Designing a nanobody against a FabA/FabZ dehydratase

The target is the beta-hydroxyacyl-(acyl-carrier-protein) dehydratase FabA/FabZ from Desulfovibrionaceae.

Target sequence: MDLRNHIENSATTLESRDGAYTRSFCFKPDFPGFDGHFPDNPILPGVVQVLLGELSSLIGLSAEYPNKKFTLESVTRCKFLRPVKPDETLCLKFTIKAKELKYITICSLTVNGETAASYQLIFSPKADL

Starting nanobody, numbered sequentially along its chain: EVQLVESGGGVVQPGGSLRLSCAASGFTFSDSYMSWVRQAPGKGPEWVSSILSDGGLKLYADSVKGRFTISRDNSKNTLYLQMNSLRPEDTALYYCAKEGFGFSFQYYSSQGTLVTVSS

Predicted complex (target, then binder):
Amino acid sequence: MDLRNHIENSATTLESRDGAYTRSFCFKPDFPGFDGHFPDNPILPGVVQVLLGELSSLIGLSAEYPNKKFTLESVTRCKFLRPVKPDETLCLKFTIKAKELKYITICSLTVNGETAASYQLIFSPKADL
Amino acid sequence: EVQLVESGGGVVQPGGSLRLSCAASGFTFSDSYMSWVRQAPGKGPEWVSSILSDGGLKLYADSVKGRFTISRDNSKNTLYLQMNSLRPEDTALYYCAKEGFGFSFQYYSSQGTLVTVSS
């Protein structure tokens, strides 16, 4: 089963207000993204937390630039400040900045208003083919 | 039983390169998220890099970005860390982990592989 499909099926609709995008997730203990990480203490892996931002950023980019396709080039300023456990509501918020053919999403993940992760995703438009 | 065995450490001059390997067994490696963590003498563990199960997403600490490259070969159950432009502050015991990102290191090998960067 594709982990990305599991994420999309668990996510709320991406919403836009006041120049920011928001989306929420709540993962049950049987979510495959935990991957036995760890057997008696499930903690959402940091790489999965960034994947939430990538998938959601692509939706937002497609909405703002419908005639463009994007590839993730890099992740910067990646910080993880608290663990994320099953049954917690995880709120993603990001803004999009376009600069010199680069598209940057500035992302934060919170649980009950407390920051769990922050990172910036740098996208480039795909070449036409 | 989960086993992670690191290798490839050694002594190298500043600016040098090393390639670390991590042989994995006892779990489905291709479904797992993997990380490198290091511990300098007298300091706590520091996250270095992580990679998604299919290799489609790679993350790096700011201190190593541009110098280190994480990769995996799922057909060989092996995780790699290519370390270029090494600096004295990279001196540490390096461990691979089943995603021990910042809050838990439950799947670290007991051994690690020592990297010493010294002139």

Every structure and binding outcome here is a computed prediction, and none has been measured.

We begin with Asp31→Arg/Phe103→Gly/Tyr108→Ile, and predicted affinity increases sharply. In the binder's first loop, CDR1, Asp31 only grazes target Asp35, whereas arginine forms a salt bridge with it. In CDR3, Gly103 gives up the ring's contacts with target Arg82 and Pro83, while position 108 has no lasting contact either way. Pairing opposite charges plausibly helps, but we cannot separate the three replacements. This mutant becomes the baseline.

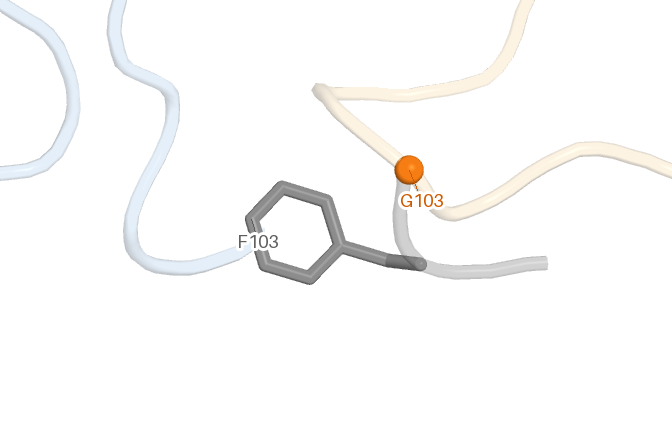
Phe103→Gly, with the old binder laid onto the new pose; old side chains are gray, new ones orange and target residues blue, though none is near enough to draw here. Each close-up shows one of several predicted models, with close polar atoms joined by dashes; the text follows the consensus of the predictions, so the two can differ.

With Gly56→Ser, in CDR2, predicted binding is improved. Glycine only brushes target Arg4, while serine hydrogen-bonds to it. As this is the sole replacement, the added polar contact is a reasonable explanation. Ser56 joins the baseline.

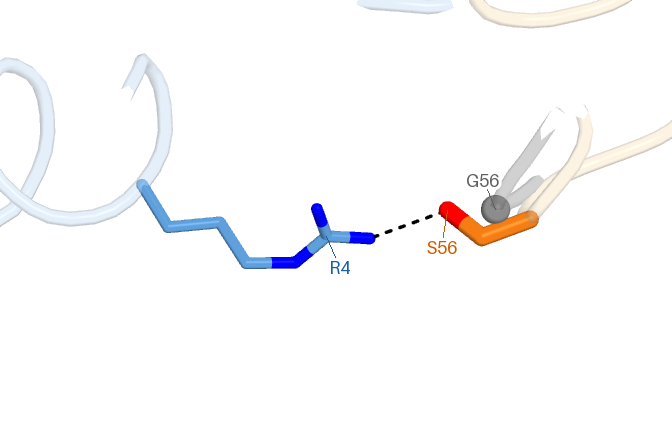
Gly56→Ser beside target Arg4.

Next, Leu57→Tyr/Leu59→Ile is computed to be strongly unfavorable. These residues, at the end of CDR2, cover target Val47, Val50, Leu51 and Val75. Ile59 keeps leucine's partners, but Tyr57 trades target Val50 for a hydrogen bond to target Glu54, and binder Tyr33 loses some packing. A bulky ring or a differently branched side chain may fit this hydrophobic patch poorly. We keep both leucines.

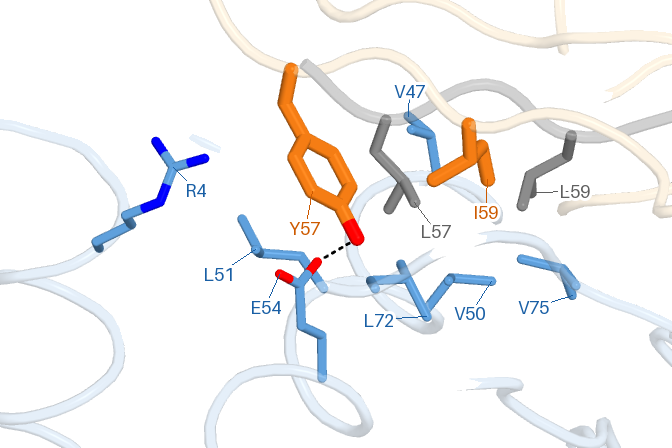
Leu57→Tyr/Leu59→Ile among target Val47, Val50, Leu51, Glu54 and Val75.

For Ser56→Glu/Lys98→Ile/Gln106→Leu, predicted affinity decreases greatly. Glu56 loses the hydrogen bond to target Arg4. Lys98, at the base of CDR3, hydrogen-bonds to the target's Gly36 backbone and lies against its His37 and Phe38; isoleucine, with no side-chain donor, retains only Phe38. Position 106 touches that same ring before and after. The lost polar contacts may explain the drop, and the baseline stands.

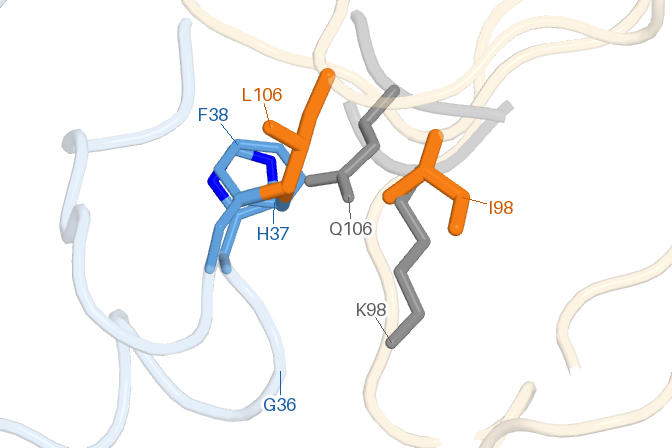
Lys98→Ile/Gln106→Leu with target Gly36, His37 and Phe38.

Now take Ser53→Asp/Ser56→Glu, which is predicted to improve binding. Position 53 makes no stable contact in either form, and Glu56 again gives up the bond to target Arg4. Binder Tyr107 takes over from Gln106 against target Phe38. These contacts do not readily explain the gain, though a more negative CDR2 might suit the nearby arginine. Glu56 is evidently acceptable here, which shifts suspicion in the previous mutant toward Ile98 or Leu106. Both acids enter the baseline.

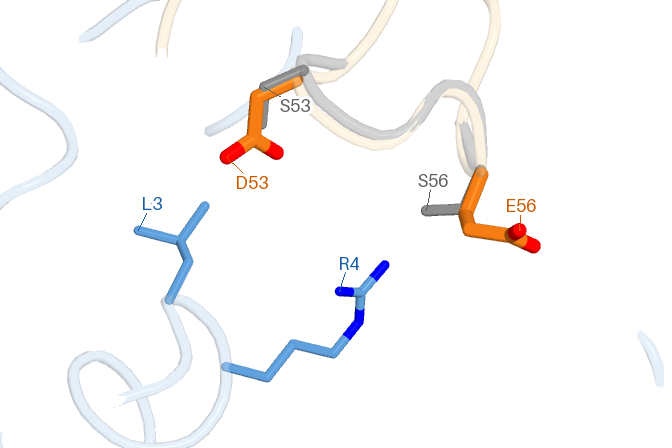
Ser53→Asp/Ser56→Glu near target Leu3 and Arg4.

Tyr33→Asn/Leu57→Trp is predicted to impair binding severely. In the baseline, Tyr33 of CDR1 nestles among target Leu3, Gly33, His37, Pro45, Val47 and Val48, and binder Leu57 rests on the target helix bearing Val47, Val50 and Leu51. The mutant cannot be placed reliably, so its contacts are unknown. Asparagine may leave a hollow, and tryptophan may crowd the helix. Neither is kept.

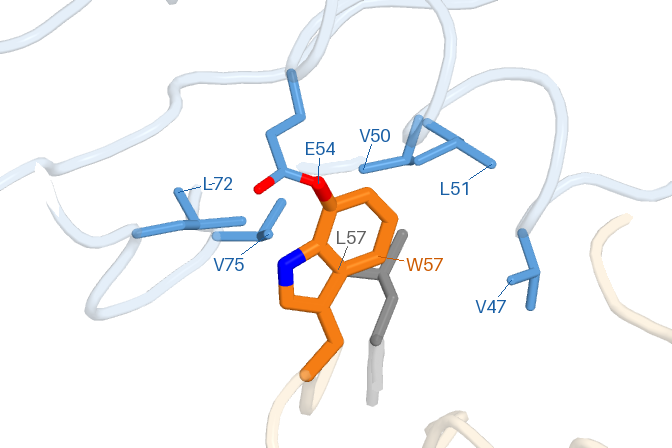
Leu57→Trp with target Val47, Val50, Leu51 and their neighbors.

With Asp54→Gly/Gly100→Ala/Phe101→Leu, predicted binding is greatly reduced. Binder Asp54 loses its salt bridge to target Arg4, although binder Glu56 forms one instead. In CDR3, Ala100 touches target Phe38 and Ile43 but lacks glycine's backbone hydrogen bond to target Gly46. Phe101 spans target Ile43, Phe80, Arg82 and Pro83, while the smaller leucine reaches only Phe80. Any of these losses could matter, and we retain the baseline.

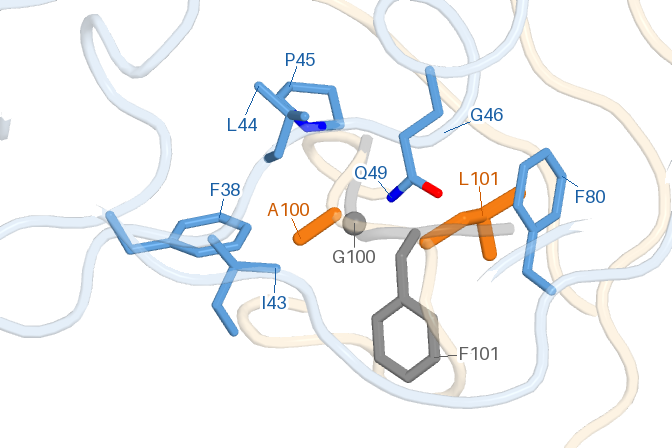
Gly100→Ala/Phe101→Leu with target Phe38, Ile43, Gly46 and Phe80.

Leu59→Tyr/Lys98→Phe/Phe101→Met is computed to be highly unfavorable. The binder shifts on the target. Tyr59 adds contact with target Leu72 and a hydrogen bond to target Glu54. Phe98 loses lysine's hold on target Gly36 and His37, and Met101 moves toward target Gly46, Val47, Val50 and Cys78, keeping only Phe80 of its former partners. The new contacts apparently fail to make up for the old arrangement, so the baseline stays.

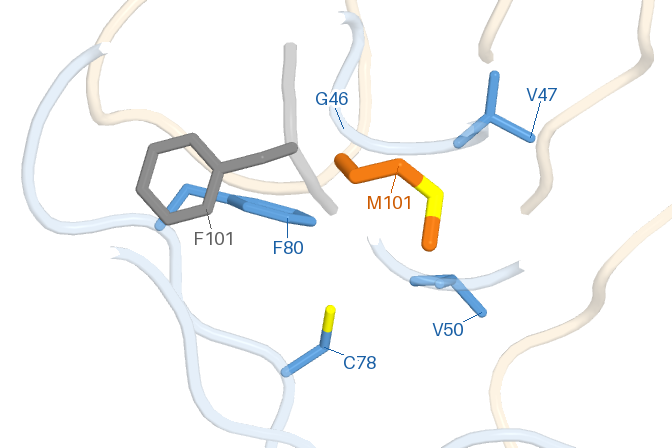
Phe101→Met with target Gly46, Val47, Val50, Cys78 and Phe80, the old binder laid onto the new pose.

Turning to Arg31→Asp/Gly103→Phe/Gln106→Ser, predicted affinity decreases steeply. Arg31, by now only grazing target Asp35, gives way to an aspartate with no lasting contact, and Ser106 loses the hydrogen bond that glutamine now makes to target Asn41. Phe103 lies along target Phe80 through Pro83, yet binder Tyr33 and Glu99 lose their backbone bonds to target His37. Those bonds may be worth more than the added packing. We set this mutant aside.

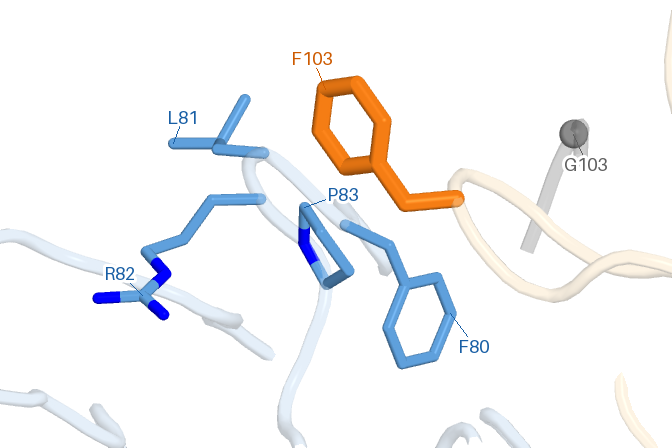
Gly103→Phe with target Phe80, Leu81, Arg82 and Pro83, the old binder laid onto the new pose.

For Tyr33→Phe/Phe101→Tyr/Gly102→Arg, predicted binding is essentially unchanged. Both rings keep their partners, and the bond from position 33 to target His37 survives because it uses the binder's backbone. Arg102, like glycine, only skims target Phe80. This suggests that the rings at 33 and 101 matter more than a hydroxyl on either. The baseline remains as it is.

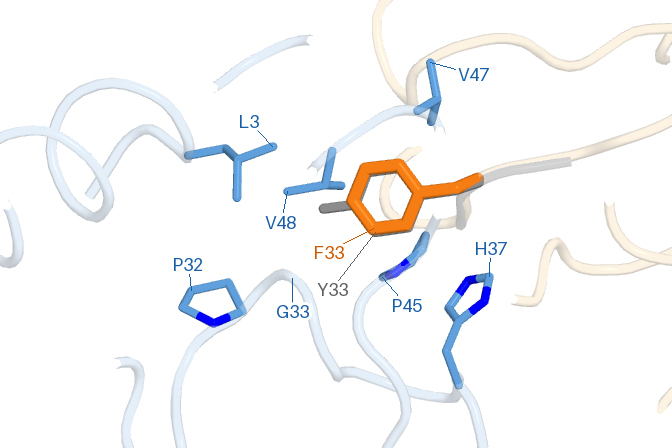
Tyr33→Phe among target Leu3, Gly33, His37, Pro45, Val47 and Val48.

The pair Leu52→His/Leu59→Asn is predicted to impair binding heavily. Binder Leu52 normally sits on target Val47 and Leu51, and binder Leu59 on target Val47, Val50 and Val75. No trustworthy arrangement emerges for the mutant. Polar groups would probably pay to shed their water against this greasy surface, with few hydrogen bonds in return. The leucines stay.

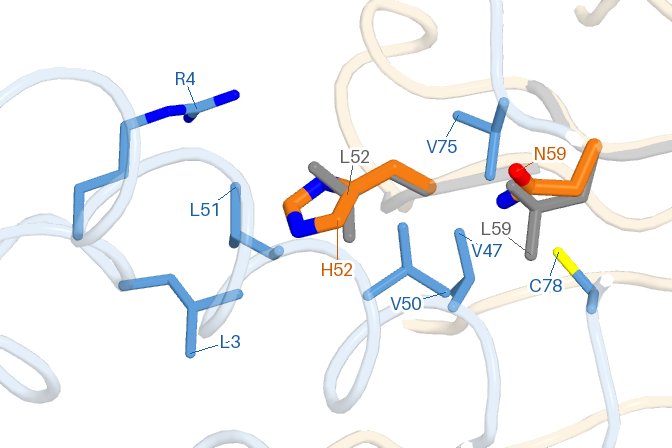
Leu52→His/Leu59→Asn laid onto the earlier pose, with target Val47, Val50, Leu51 and Val75.

With Leu52→Ile/Phe101→Gln, predicted affinity decreases by a wide margin. Ile52 still meets target Val47 and Leu51, but Gln101 holds none of the ring's contacts with target Ile43, Phe80, Arg82 and Pro83. Losing that aromatic packing is the likelier cause, although a cost from isoleucine cannot be excluded. Neither replacement goes forward.

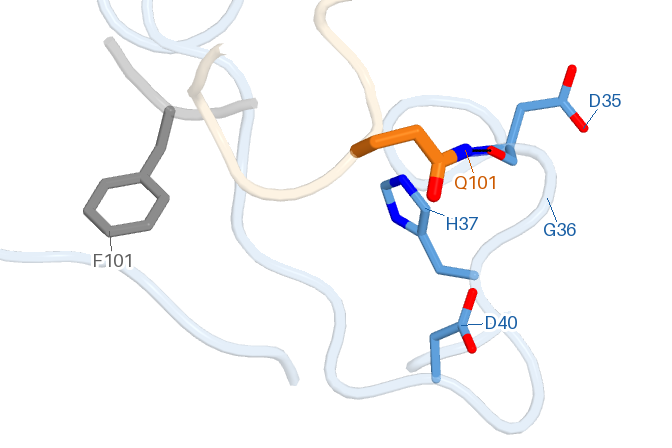
Phe101→Gln with target Asp35, Gly36, His37 and Asp40, the old binder laid onto the new pose.

Arg31→Asp/Asp53→Ser/Gly103→Leu is computed to be very unfavorable. None of the new residues holds a target contact, and of the old ones only Arg31 brushes target Asp35, so direct contacts explain little. Elsewhere, binder Tyr33 loses its backbone bond to target His37, binder Lys98 leaves that histidine, and binder Glu99 loses its bond to target Val47. The effect may run through loop shape or charge. The baseline holds.

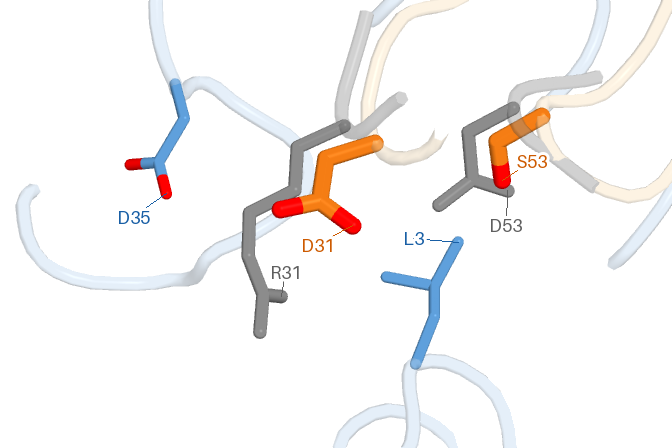
Arg31→Asp/Asp53→Ser with target Leu3 and Asp35.

For Asp53→Tyr/Glu56→Ser/Gln106→Glu, predicted binding is much reduced. Tyr53 gains contacts with target Met1 and Leu3, while binder Tyr33 loses that leucine. Ser56 regains its hydrogen bond to target Arg4, and Glu106 exchanges the bond to target Asn41 for contact with target Phe38. The new ring may compete with Tyr33, or the lost CDR2 charges and Asn41 bond may matter. We leave the baseline alone.

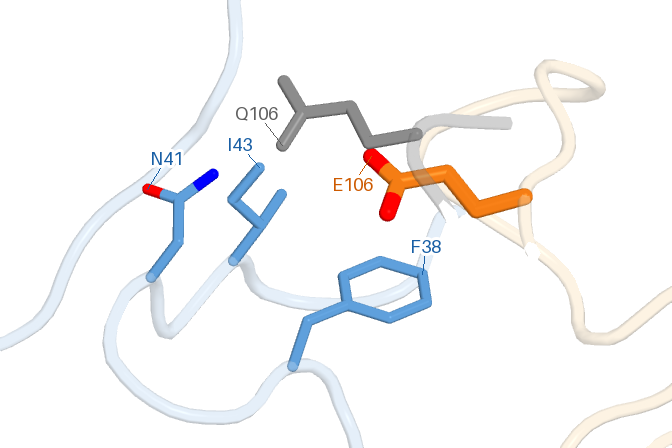
Gln106→Glu with target Phe38, Asn41 and Ile43.

Ser50→Leu/Glu99→Thr/Gln106→Asn is predicted to impair binding greatly. In the baseline, Glu99 of CDR3 hydrogen-bonds to the target backbone at Gly46 and Val47, the start of a helix, where a negative charge is generally welcome. Threonine lacks that reach and charge, Asn106 may fall short of target Asn41, and Leu50 may crowd target Val47, which serine only grazes. With no dependable pose for the mutant, these remain inferences, and it is not kept.

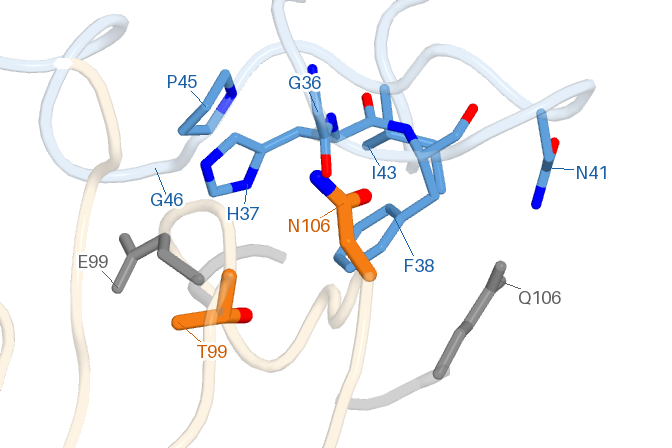
Glu99→Thr/Gln106→Asn laid onto the earlier pose, with target His37, Phe38, Asn41, Pro45 and Gly46.

The best design overall therefore carries Asp31→Arg/Ser53→Asp/Gly56→Glu/Phe103→Gly/Tyr108→Ile. Its predicted binding is far better than that of the starting nanobody, and its interface is modelled with confidence.

Final sequence: EVQLVESGGGVVQPGGSLRLSCAASGFTFSRSYMSWVRQAPGKGPEWVSSILDDGELKLYADSVKGRFTISRDNSKNTLYLQMNSLRPEDTALYYCAKEGFGGSFQYISSQGTLVTVSS

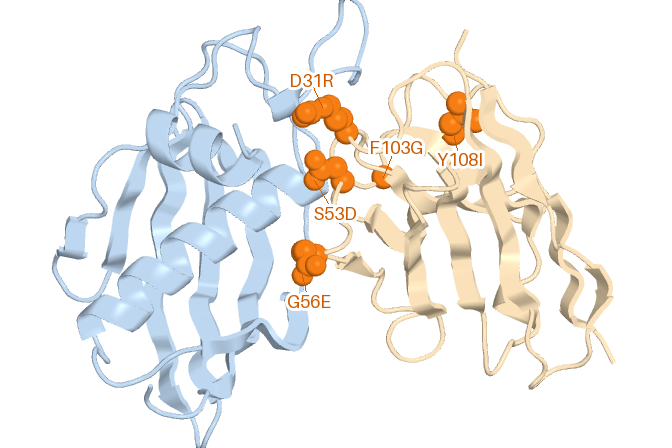
The final complex, with the target pale blue, the binder pale orange and the side chains that differ from the start as orange spheres.

So what does this target want from a binder? The predictions favor an aromatic ring at binder position 33, beside target His37, Pro45 and Val47, and another at 101, against target Ile43, Phe80, Arg82 and Pro83. Phenylalanine and tyrosine both appear to serve. They also favor leucines at binder positions 52, 57 and 59, covering target Val47, Val50, Leu51 and Val75.

Around that hydrophobic core, the favored binder uses Lys98, Glu99 and Gly100 to hydrogen-bond to the target's backbone, Gln106 to reach target Asn41, and Asp54 to pair with target Arg4. Binder Lys65 and Tyr107 also make contact, but are never varied. Arg31, Gly103 and an acidic CDR2 accompany better predicted binding, though their separate contributions are unresolved.

Mostly on the evidence of combined replacements, the predictions argue against putting polar or bulky residues in place of the leucines, removing either ring, or making position 98 hydrophobic. They also discourage adding contacts at the edge of the interface when those around target His37 and Val47 are lost in exchange.